The binder covered a patch of β-strands and adjoining loops on 5-hydroxyisourate hydrolase, where leucine and valine side chains lay among histidines, small polar residues and a tyrosine. All structures and binding effects described here were predicted by computation, not measured in the laboratory.

Target sequence: MTQGYLTTHVLDTASGQPAGGMAISLYRLEGENRTKLAQVSTNTDGRTDTPILPKGECVPGTYELVFETGAYLDRIGVPAEEPRFLDHIPIRFGISDKEAHYHVPLLLSPFGFSTYRGS

Starting minibinder, 92 residues: SVHFDFEFEPKSDEQALEIMQGILRILDEIAEEMGMKPKLLKRLKRIVQFFIDDESTDINLLIQIIGDLLENEPDIAQEFKRRAKELLEAAQ

This is the structural model for those sequences.
């Protein structure tokens, strides 16, 4: 039986380096309810040390990752306007296959961000 | 920013990898032929490697990000777009 799991990976495209030490929160959305399931920080490779949702915990539903990009940029000394253009980046996505691997990376650019479904 | 108007979907994970390796070669060739700041070249290659390490197949996104990072180097951006388009056409 294949068990699904959720991972992420953060790249700072301005430096070309993994974004280490970035705080990430995971939420599950059910109607108007937004339940925090996890909070982690990226390691020096810009990944989390364990999957954000471990194997067997991928319940179908609507989820949201929130990347604390402003705090990361503050820590590495990137000057900010007030308010910062990208202080937090939310990525809302669905899990429909409890057996699939979901990989939701963040590519942080100076004037935007990108994500995709990886593997 | 560089506007890339060629959409491509790889036939397999292996083709995506071959294309991304081709993009690394294009970046090296452009740096040799036209001159590119060493820090810029290193940054662009690390972005390609990020896609390779994550086993991404989103070649269009990769090319768009590279183009955006070359916005202050328009001659390089234009040549990159041209060679990337040739690479993708050959893969079709």
């Amino acid at each position: 039986m294949t068990q699904g799991y959720l991972t992420t990976h953060v790249l700072d495209t301005a430096s070309g380096q993994p974004a280490g030490g970035m705080a990430i929160s995971l939420y599950r959305l059910e109607g108007e309810n937004r339940t925090k399931l996890a909070q982690v920080s990226t390691n020096t490779d810009g990944r989390t040390d364990t999957p954000i949702l471990p194997k067997g915990e991928c319940v179908p539903g609507t989820y949201e990752l929130v990347f604390e990009t402003g705090a990361y940029l503050d820590r590495i000394g990137v000057p900010a306007e007030e308010p910062r253009f990208l202080d937090h980046i939310p990525i809302r996505f669905g899990i429909s296959d409890k057996e699939a691997h979901y990989h939701v990376p963040l590519l942080l650019s100076p004037f935007g961000f990108s994500t995709y479904r990886g593997s | 920013s560089v506007h890339f108007d060629f959409e491509f979907e790889p036939k397999s994970d292996e083709q995506a990898l071959e294309i991304m390796q081709g993009i690394l070669r294009i970046l090296d060739e452009i740096a040799e032929e036209m001159g590119m700041k060493p820090k810029l070249l290193k940054r662009l290659k690390r972005i390609v490697q990020f896609f390779i390490d994550d086993e991404s197949t989103d070649i269009n996104l990769l090319i768009q990000i590279i183009g955006d990072l070359l916005e202050n180097e328009p001659d390089i951006a234009q040549e990159f777009k041209r060679r990337a388009k040739e690479l993708l056409e050959a893969a079709q």

The binder met this surface through its second and third helices and the loop between them. Each mutant was compared with the parent sequence, meaning the best design up to that point.

## Mutant 1

Binder phenylalanine 50 was changed to methionine and serine 56 to threonine. Phe50 had rested against target His9, Val10, Leu11, Pro105 and Leu107, and Ser56 against target Tyr116. The mutant was predicted to bind more weakly and was set aside. It could not be placed reliably on the target, so loss of the ring's broad contact was only a plausible cause.

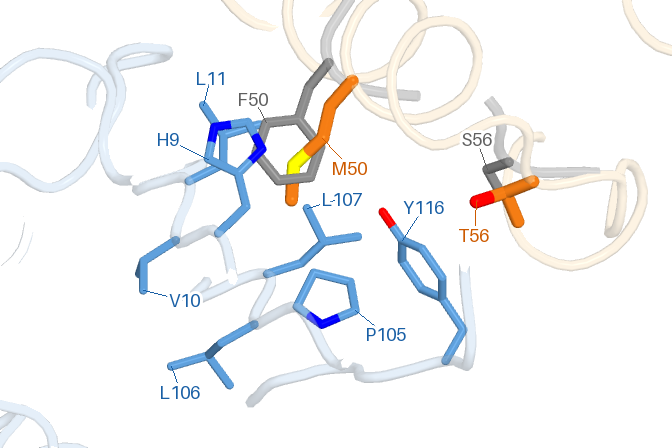
Phenylalanine 50 to methionine and serine 56 to threonine, with old side chains gray, new ones orange and target residues, including His9, Leu11 and Tyr116, blue. The close-ups each come from a single predicted structure, whose polar contacts are dashed; the discussion ignores those that don't recur across predictions.

## Mutant 2

The changes were arginine 46 to glycine and aspartate 58 to glutamate. Arg46 had contacted target Gly16 and hydrogen-bonded to Gln17, while Asp58 had grazed target Tyr116. This pair was predicted to strengthen binding greatly, and the mutant became the parent sequence. Gly46 only brushed Gly16, whereas the longer Glu58 lay against Tyr116. Binder Ser56 and the Asp53 backbone gained hydrogen bonds to target Tyr116 and Arg47, respectively. Removing bulk may have let the helix settle better, although neither change was tested alone.

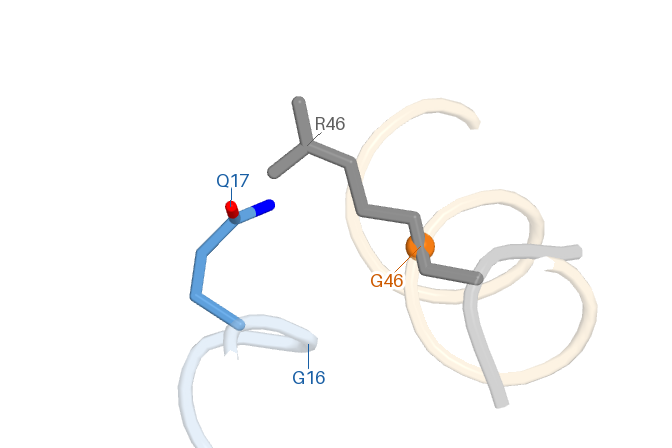
Arginine 46 to glycine, beside target Gly16 and Gln17.

## Mutant 3

Glutamate 55 was changed to glycine, isoleucine 63 to threonine and aspartate 75 to glutamate. Only Glu55 had made steady contact, through a backbone hydrogen bond to target Ser119. The mutant underperformed in silico. That bond survived, but binder Ser56 lost its bond to target Tyr116, and binder Leu61 its contact with target Leu107. A more flexible loop may have been responsible.

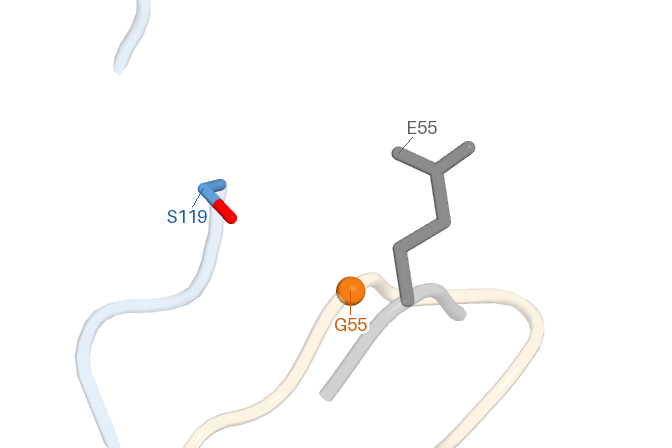
Glutamate 55 to glycine, near target Ser119.

## Mutant 4

This mutant combined phenylalanine 50 to valine with leucine 61 to valine. Phe50 had covered target His9, Val10, Leu11 and Leu107, and Leu61 had met target Leu107, Ser114 and Tyr116. Much weaker binding was predicted. No dependable arrangement of the complex emerged, perhaps because two short valines could not fill the space over the strands.

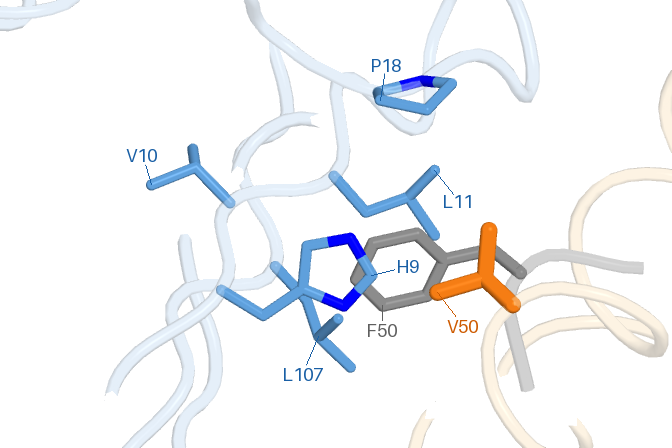
Phenylalanine 50 to valine, with target His9, Val10, Leu11 and Leu107.

## Mutant 5

Phenylalanine 50 was changed to leucine, aspartate 54 to histidine and isoleucine 65 to asparagine. Beside Phe50 on the strands, Asp54 had hydrogen-bonded to target His9, His103 and Tyr116, while Ile65 had skimmed target Thr13 and Leu107. The mutant was predicted to bind far more weakly. Its placement was uncertain, possibly because the ring and its neighbouring hydrogen-bond acceptor were replaced together.

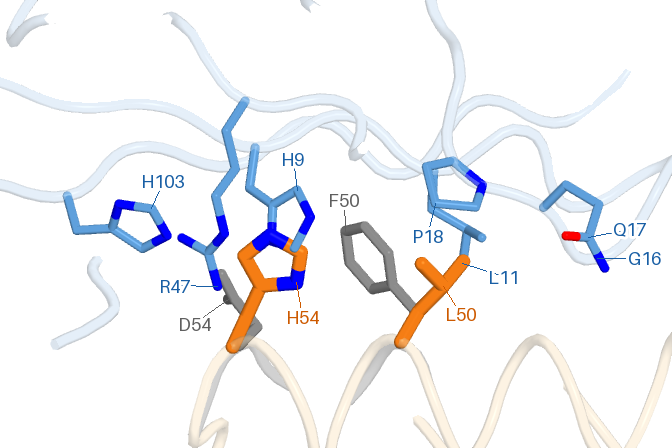
Aspartate 54 to histidine and phenylalanine 50 to leucine, overlaid on the parent's pose near target His9, Leu11 and His103.

## Mutant 6

Here the changes were arginine 43 to tryptophan, isoleucine 47 to leucine and isoleucine 65 to glycine. Arg43 had bonded to the backbone of target Ala14, Ile47 had contacted target Leu11, Thr13 and Gly16, and Ile65 had made only glancing contact. The mutant greatly underperformed in silico, with no well-defined complex. Tryptophan may have crowded the target loop, or glycine may have loosened the third helix.

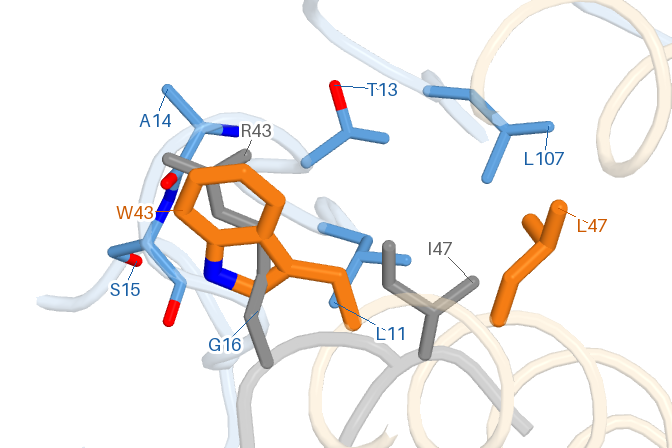
Arginine 43 to tryptophan and isoleucine 47 to leucine, near target Leu11, Thr13 and Ala14.

## Mutant 7

Arginine 43 was changed to glutamate, serine 56 to methionine and leucine 69 to histidine. Arg43 had contacted target Ala14 and Ser15, Ser56 had bonded to target Tyr116, and Leu69 had brushed target Thr13. Together they were predicted to weaken binding sharply. Glu43 kept only the Ser15 contact, Met56 lay against target Leu107 and Tyr116, and His69 bonded to the Thr13 backbone. Charge reversal or the lost hydrogen bonds may have outweighed these additions.

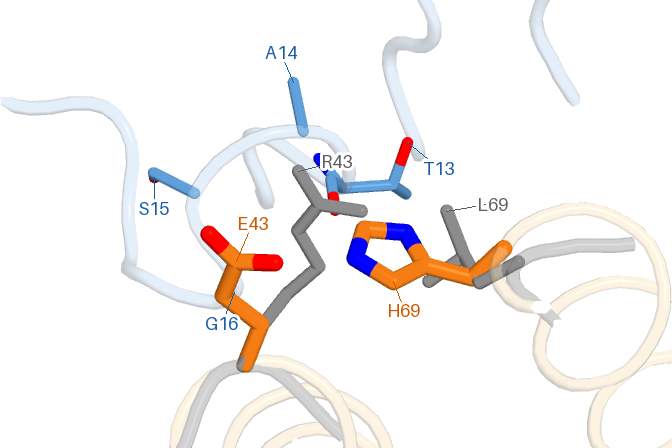
Arginine 43 to glutamate and leucine 69 to histidine, along target Thr13 to Gly16.

## Mutant 8

The changes were aspartate 13 to lysine, isoleucine 65 to threonine and glycine 67 to leucine. Asp13 and Gly67 had lacked steady contacts, and Ile65 had grazed target Thr13 and Leu107. Predicted to bind more tightly, this mutant became the parent sequence. Binder Lys13 hydrogen-bonded to target Ser119, Thr65 remained marginal, and Leu67 made no lasting contact. The new bond may have helped, as may replacing a helical glycine with helix-favoring leucine.

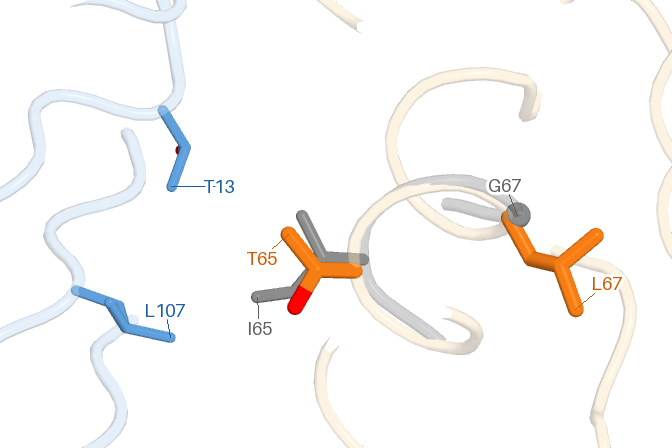
Isoleucine 65 to threonine and glycine 67 to leucine, with target Thr13 and Leu107.

## Mutant 9

Glutamate 58, which lay against target Tyr116, was changed to phenylalanine, and leucine 69, just reaching target Thr13, to threonine. Predicted binding was essentially unchanged, and the parent sequence was retained. Phe58 still met Tyr116, while Thr69 had no steady partner. Position 58 seemed to need reach more than charge.

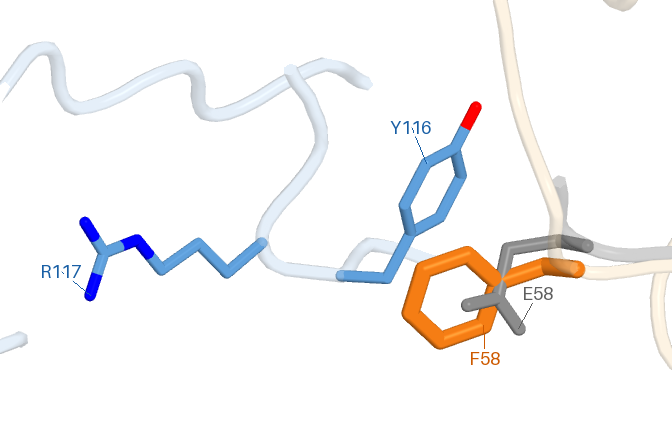
Glutamate 58 to phenylalanine, beside target Tyr116 and Arg117.

## Mutant 10

Isoleucine 47 was changed to tyrosine, phenylalanine 50 to valine and aspartate 53 to asparagine. Ile47 had touched target Leu11 and Thr13, Phe50 had covered the strands, and the Asp53 backbone had bonded to target Arg47. The mutant was predicted to bind much more weakly and could not be positioned with confidence. Crowding at position 47 and a gap at 50 were possible explanations.

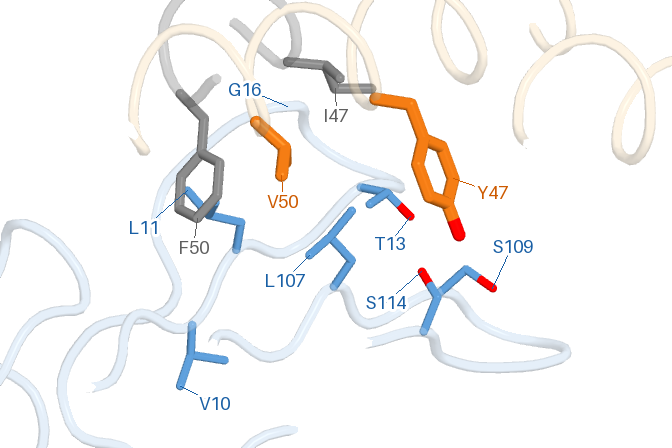
Phenylalanine 50 to valine and isoleucine 47 to tyrosine, near target Leu11, Thr13 and Leu107.

## Mutant 11

This mutant paired phenylalanine 50 to leucine with aspartate 54 to glutamine. Both old residues had contacted target His9, with Phe50 also on the strand leucines and Asp54 bonded to target His103. It underperformed by a wide margin in silico. Its binding geometry was unresolved, but the result suggested that similar side chains could not stand in for this pair.

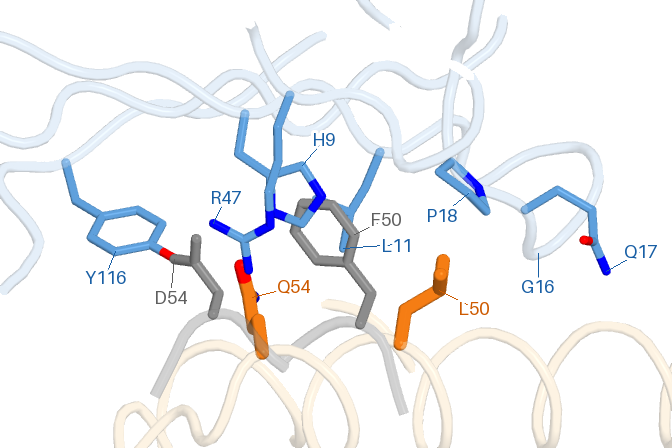
Aspartate 54 to glutamine and phenylalanine 50 to leucine, near target His9, Leu11 and Arg47.

## Mutant 12

Phenylalanine 50, on the target strands, and leucine 69, grazing target Thr13, were both changed to serine. The changes were predicted to weaken binding. Ser50 touched only target Leu11, and binder Asp54 lost its bond to target His9 while gaining a salt bridge to target Arg47. Reduced hydrophobic cover probably contributed, although the contacts did not explain why the penalty was milder than in mutants carrying Leu50 or Val50.

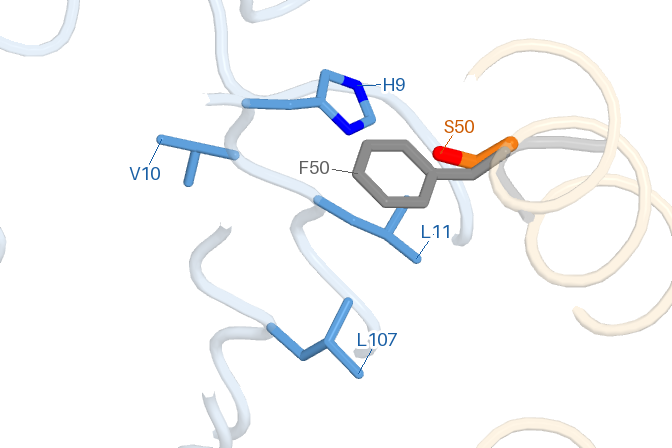
Phenylalanine 50 to serine, with target His9, Val10, Leu11 and Leu107.

## Mutant 13

The changes were aspartate 53 to glycine, leucine 61 to tyrosine and leucine 69 to phenylalanine. The Asp53 backbone had bonded to target Arg47, Leu61 had met target Leu107, Ser114 and Tyr116, and Leu69 had skimmed target Thr13. Weaker binding was predicted. Tyr61 bonded to target Ser114 and the Thr115 backbone but left Leu107, and binder Lys13 and Ser56 lost their hydrogen bonds. The new polar contacts apparently did not repay these losses.

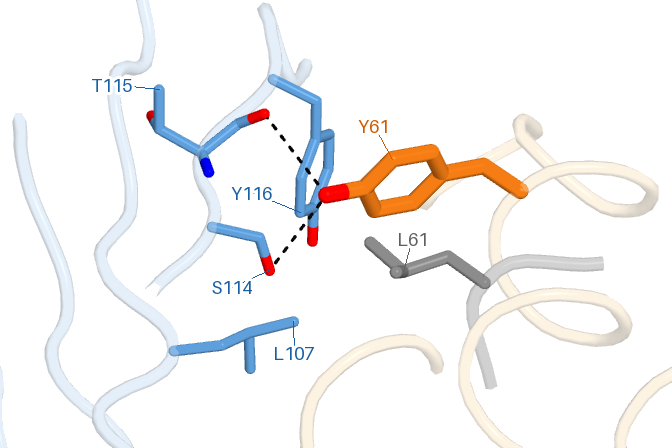
Leucine 61 to tyrosine, among target Leu107, Ser114, Thr115 and Tyr116.

## Mutant 14

Lysine 13 was changed to leucine, leucine 61 to valine and glutamine 64 to asparagine. Lys13 had bonded to target Ser119, Leu61 had spanned target Leu107, Ser114 and Tyr116, and Gln64 had no regular partner. The mutant underperformed in silico. Leu13 lost contact and Val61 reached only Tyr116, so either the missing bond or the shorter side chain could have mattered.

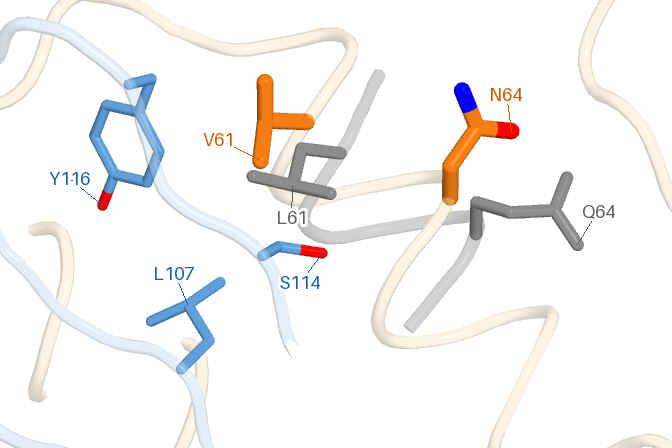
Leucine 61 to valine and glutamine 64 to asparagine, with target Leu107, Ser114 and Tyr116.

## Mutant 15

Arginine 43 and leucine 69 were each changed to lysine. Arg43 had touched target Ala14 and Ser15, bonding to the Ala14 backbone, while Leu69 had scarcely reached target Thr13. The mutant outperformed the parent sequence in silico and replaced it. Lys43 kept both contacts without the bond, and Lys69 lay against Thr13 and hydrogen-bonded to it. Lysine's long chain and polar tip may have suited that threonine, though the two effects were not separated.

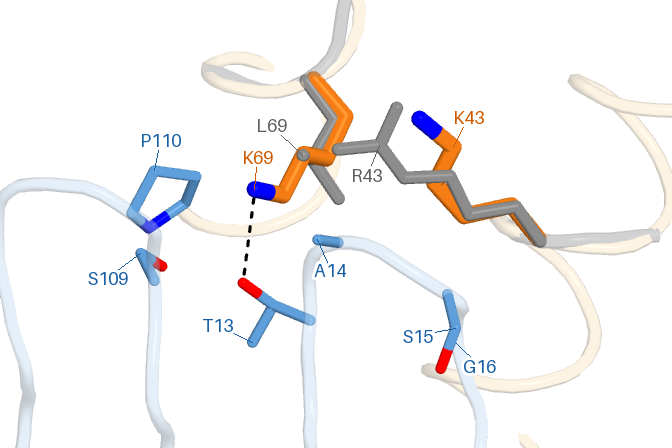
Arginine 43 to lysine and leucine 69 to lysine, near target Thr13, Ala14 and Ser15.

## Mutant 16

Phenylalanine 50, on target His9, Val10, Leu11 and Leu107, was changed to leucine, and glutamate 58, on target Tyr116, to aspartate. The pair was predicted to weaken binding severely. Leu50 kept Leu11 but otherwise shifted to target Gly16, Gln17 and Pro18, and Asp58 hardly reached Tyr116. Poorer coverage of both patches was the likely cause.

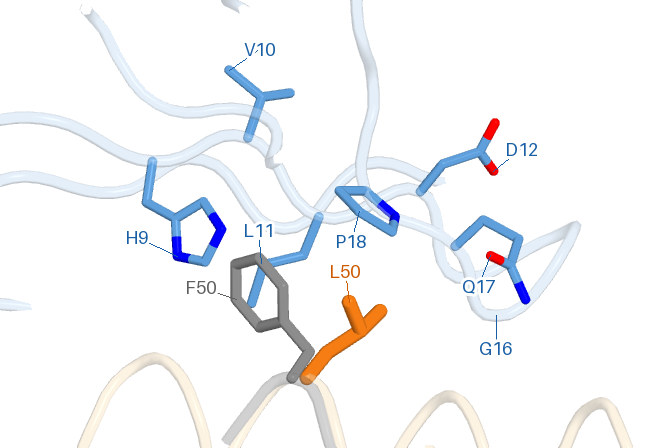
Phenylalanine 50 to leucine, with target His9, Leu11, Gly16, Gln17 and Pro18.

## Mutant 17

Glycine 46 was changed to asparagine and glutamate 55 to threonine. They had lightly touched target Gly16 and Ser119, respectively. The mutant was predicted to bind far more weakly. Asn46 bonded to the Gly16 backbone and the Thr55 backbone to Ser119, but binder Ser56 lost its bond to target Tyr116. Like arginine before it, asparagine at position 46 may have hindered the seating of the helix.

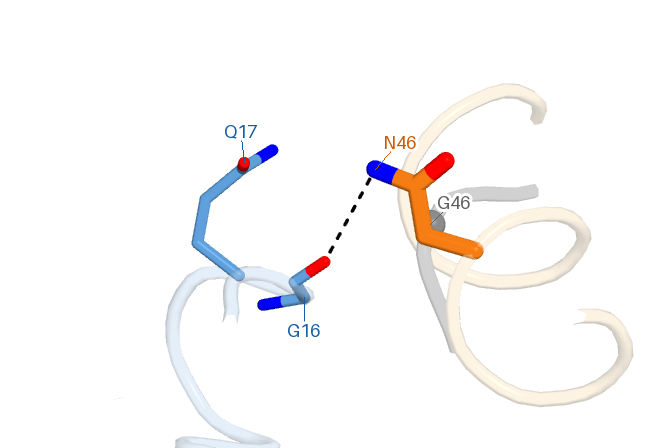
Glycine 46 to asparagine, beside target Gly16 and Gln17.

## The design and its interface

Mutant 15 ranked best overall. It had a confidently modelled interface and was predicted to bind far more tightly than the starting design. It carried Gly46 and Glu58 from mutant 2, Lys13, Thr65 and Leu67 from mutant 8, and its own Lys43 and Lys69.

Final sequence: SVHFDFEFEPKSKEQALEIMQGILRILDEIAEEMGMKPKLLKKLKGIVQFFIDDESTEINLLIQTILDKLENEPDIAQEFKRRAKELLEAAQ

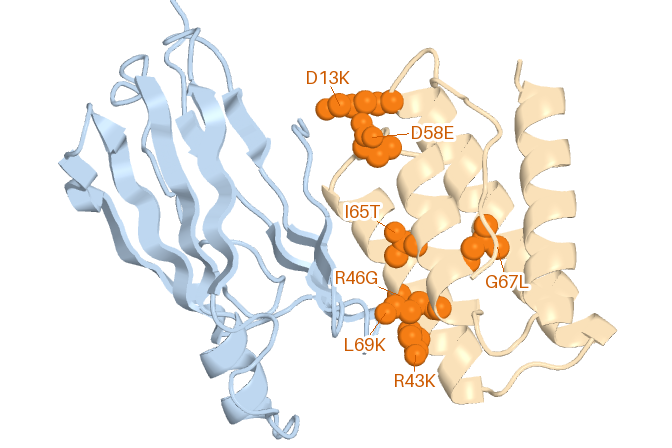
The final complex, with the target pale blue, the binder pale orange and side chains differing from the start as orange spheres.

Because every mutant combined changes, preferences at single positions remained inferences. The predictions favored a hydrophobic centre, with aromatic Phe50 over target His9, Val10, Leu11 and Leu107, flanked by binder Ile47, Phe51 and Leu61. Beside it, they favored aspartate at position 54 to bond with target His9 and His103, and a small hydroxyl at 56 and a side chain longer than aspartate at 58 to meet target Tyr116. At the rim, they favored glycine at 46 opposite target Gly16, and lysines at 13, 43 and 69 facing target Ser119, Ala14 and Thr13, respectively.

The predictions disfavored every mutant that replaced Phe50, Ile47, Asp54 or Leu61, as well as those with a side chain restored at position 46 or an acid at 43. They favored extra hydrogen bonds at the rim only where the central contacts stayed intact.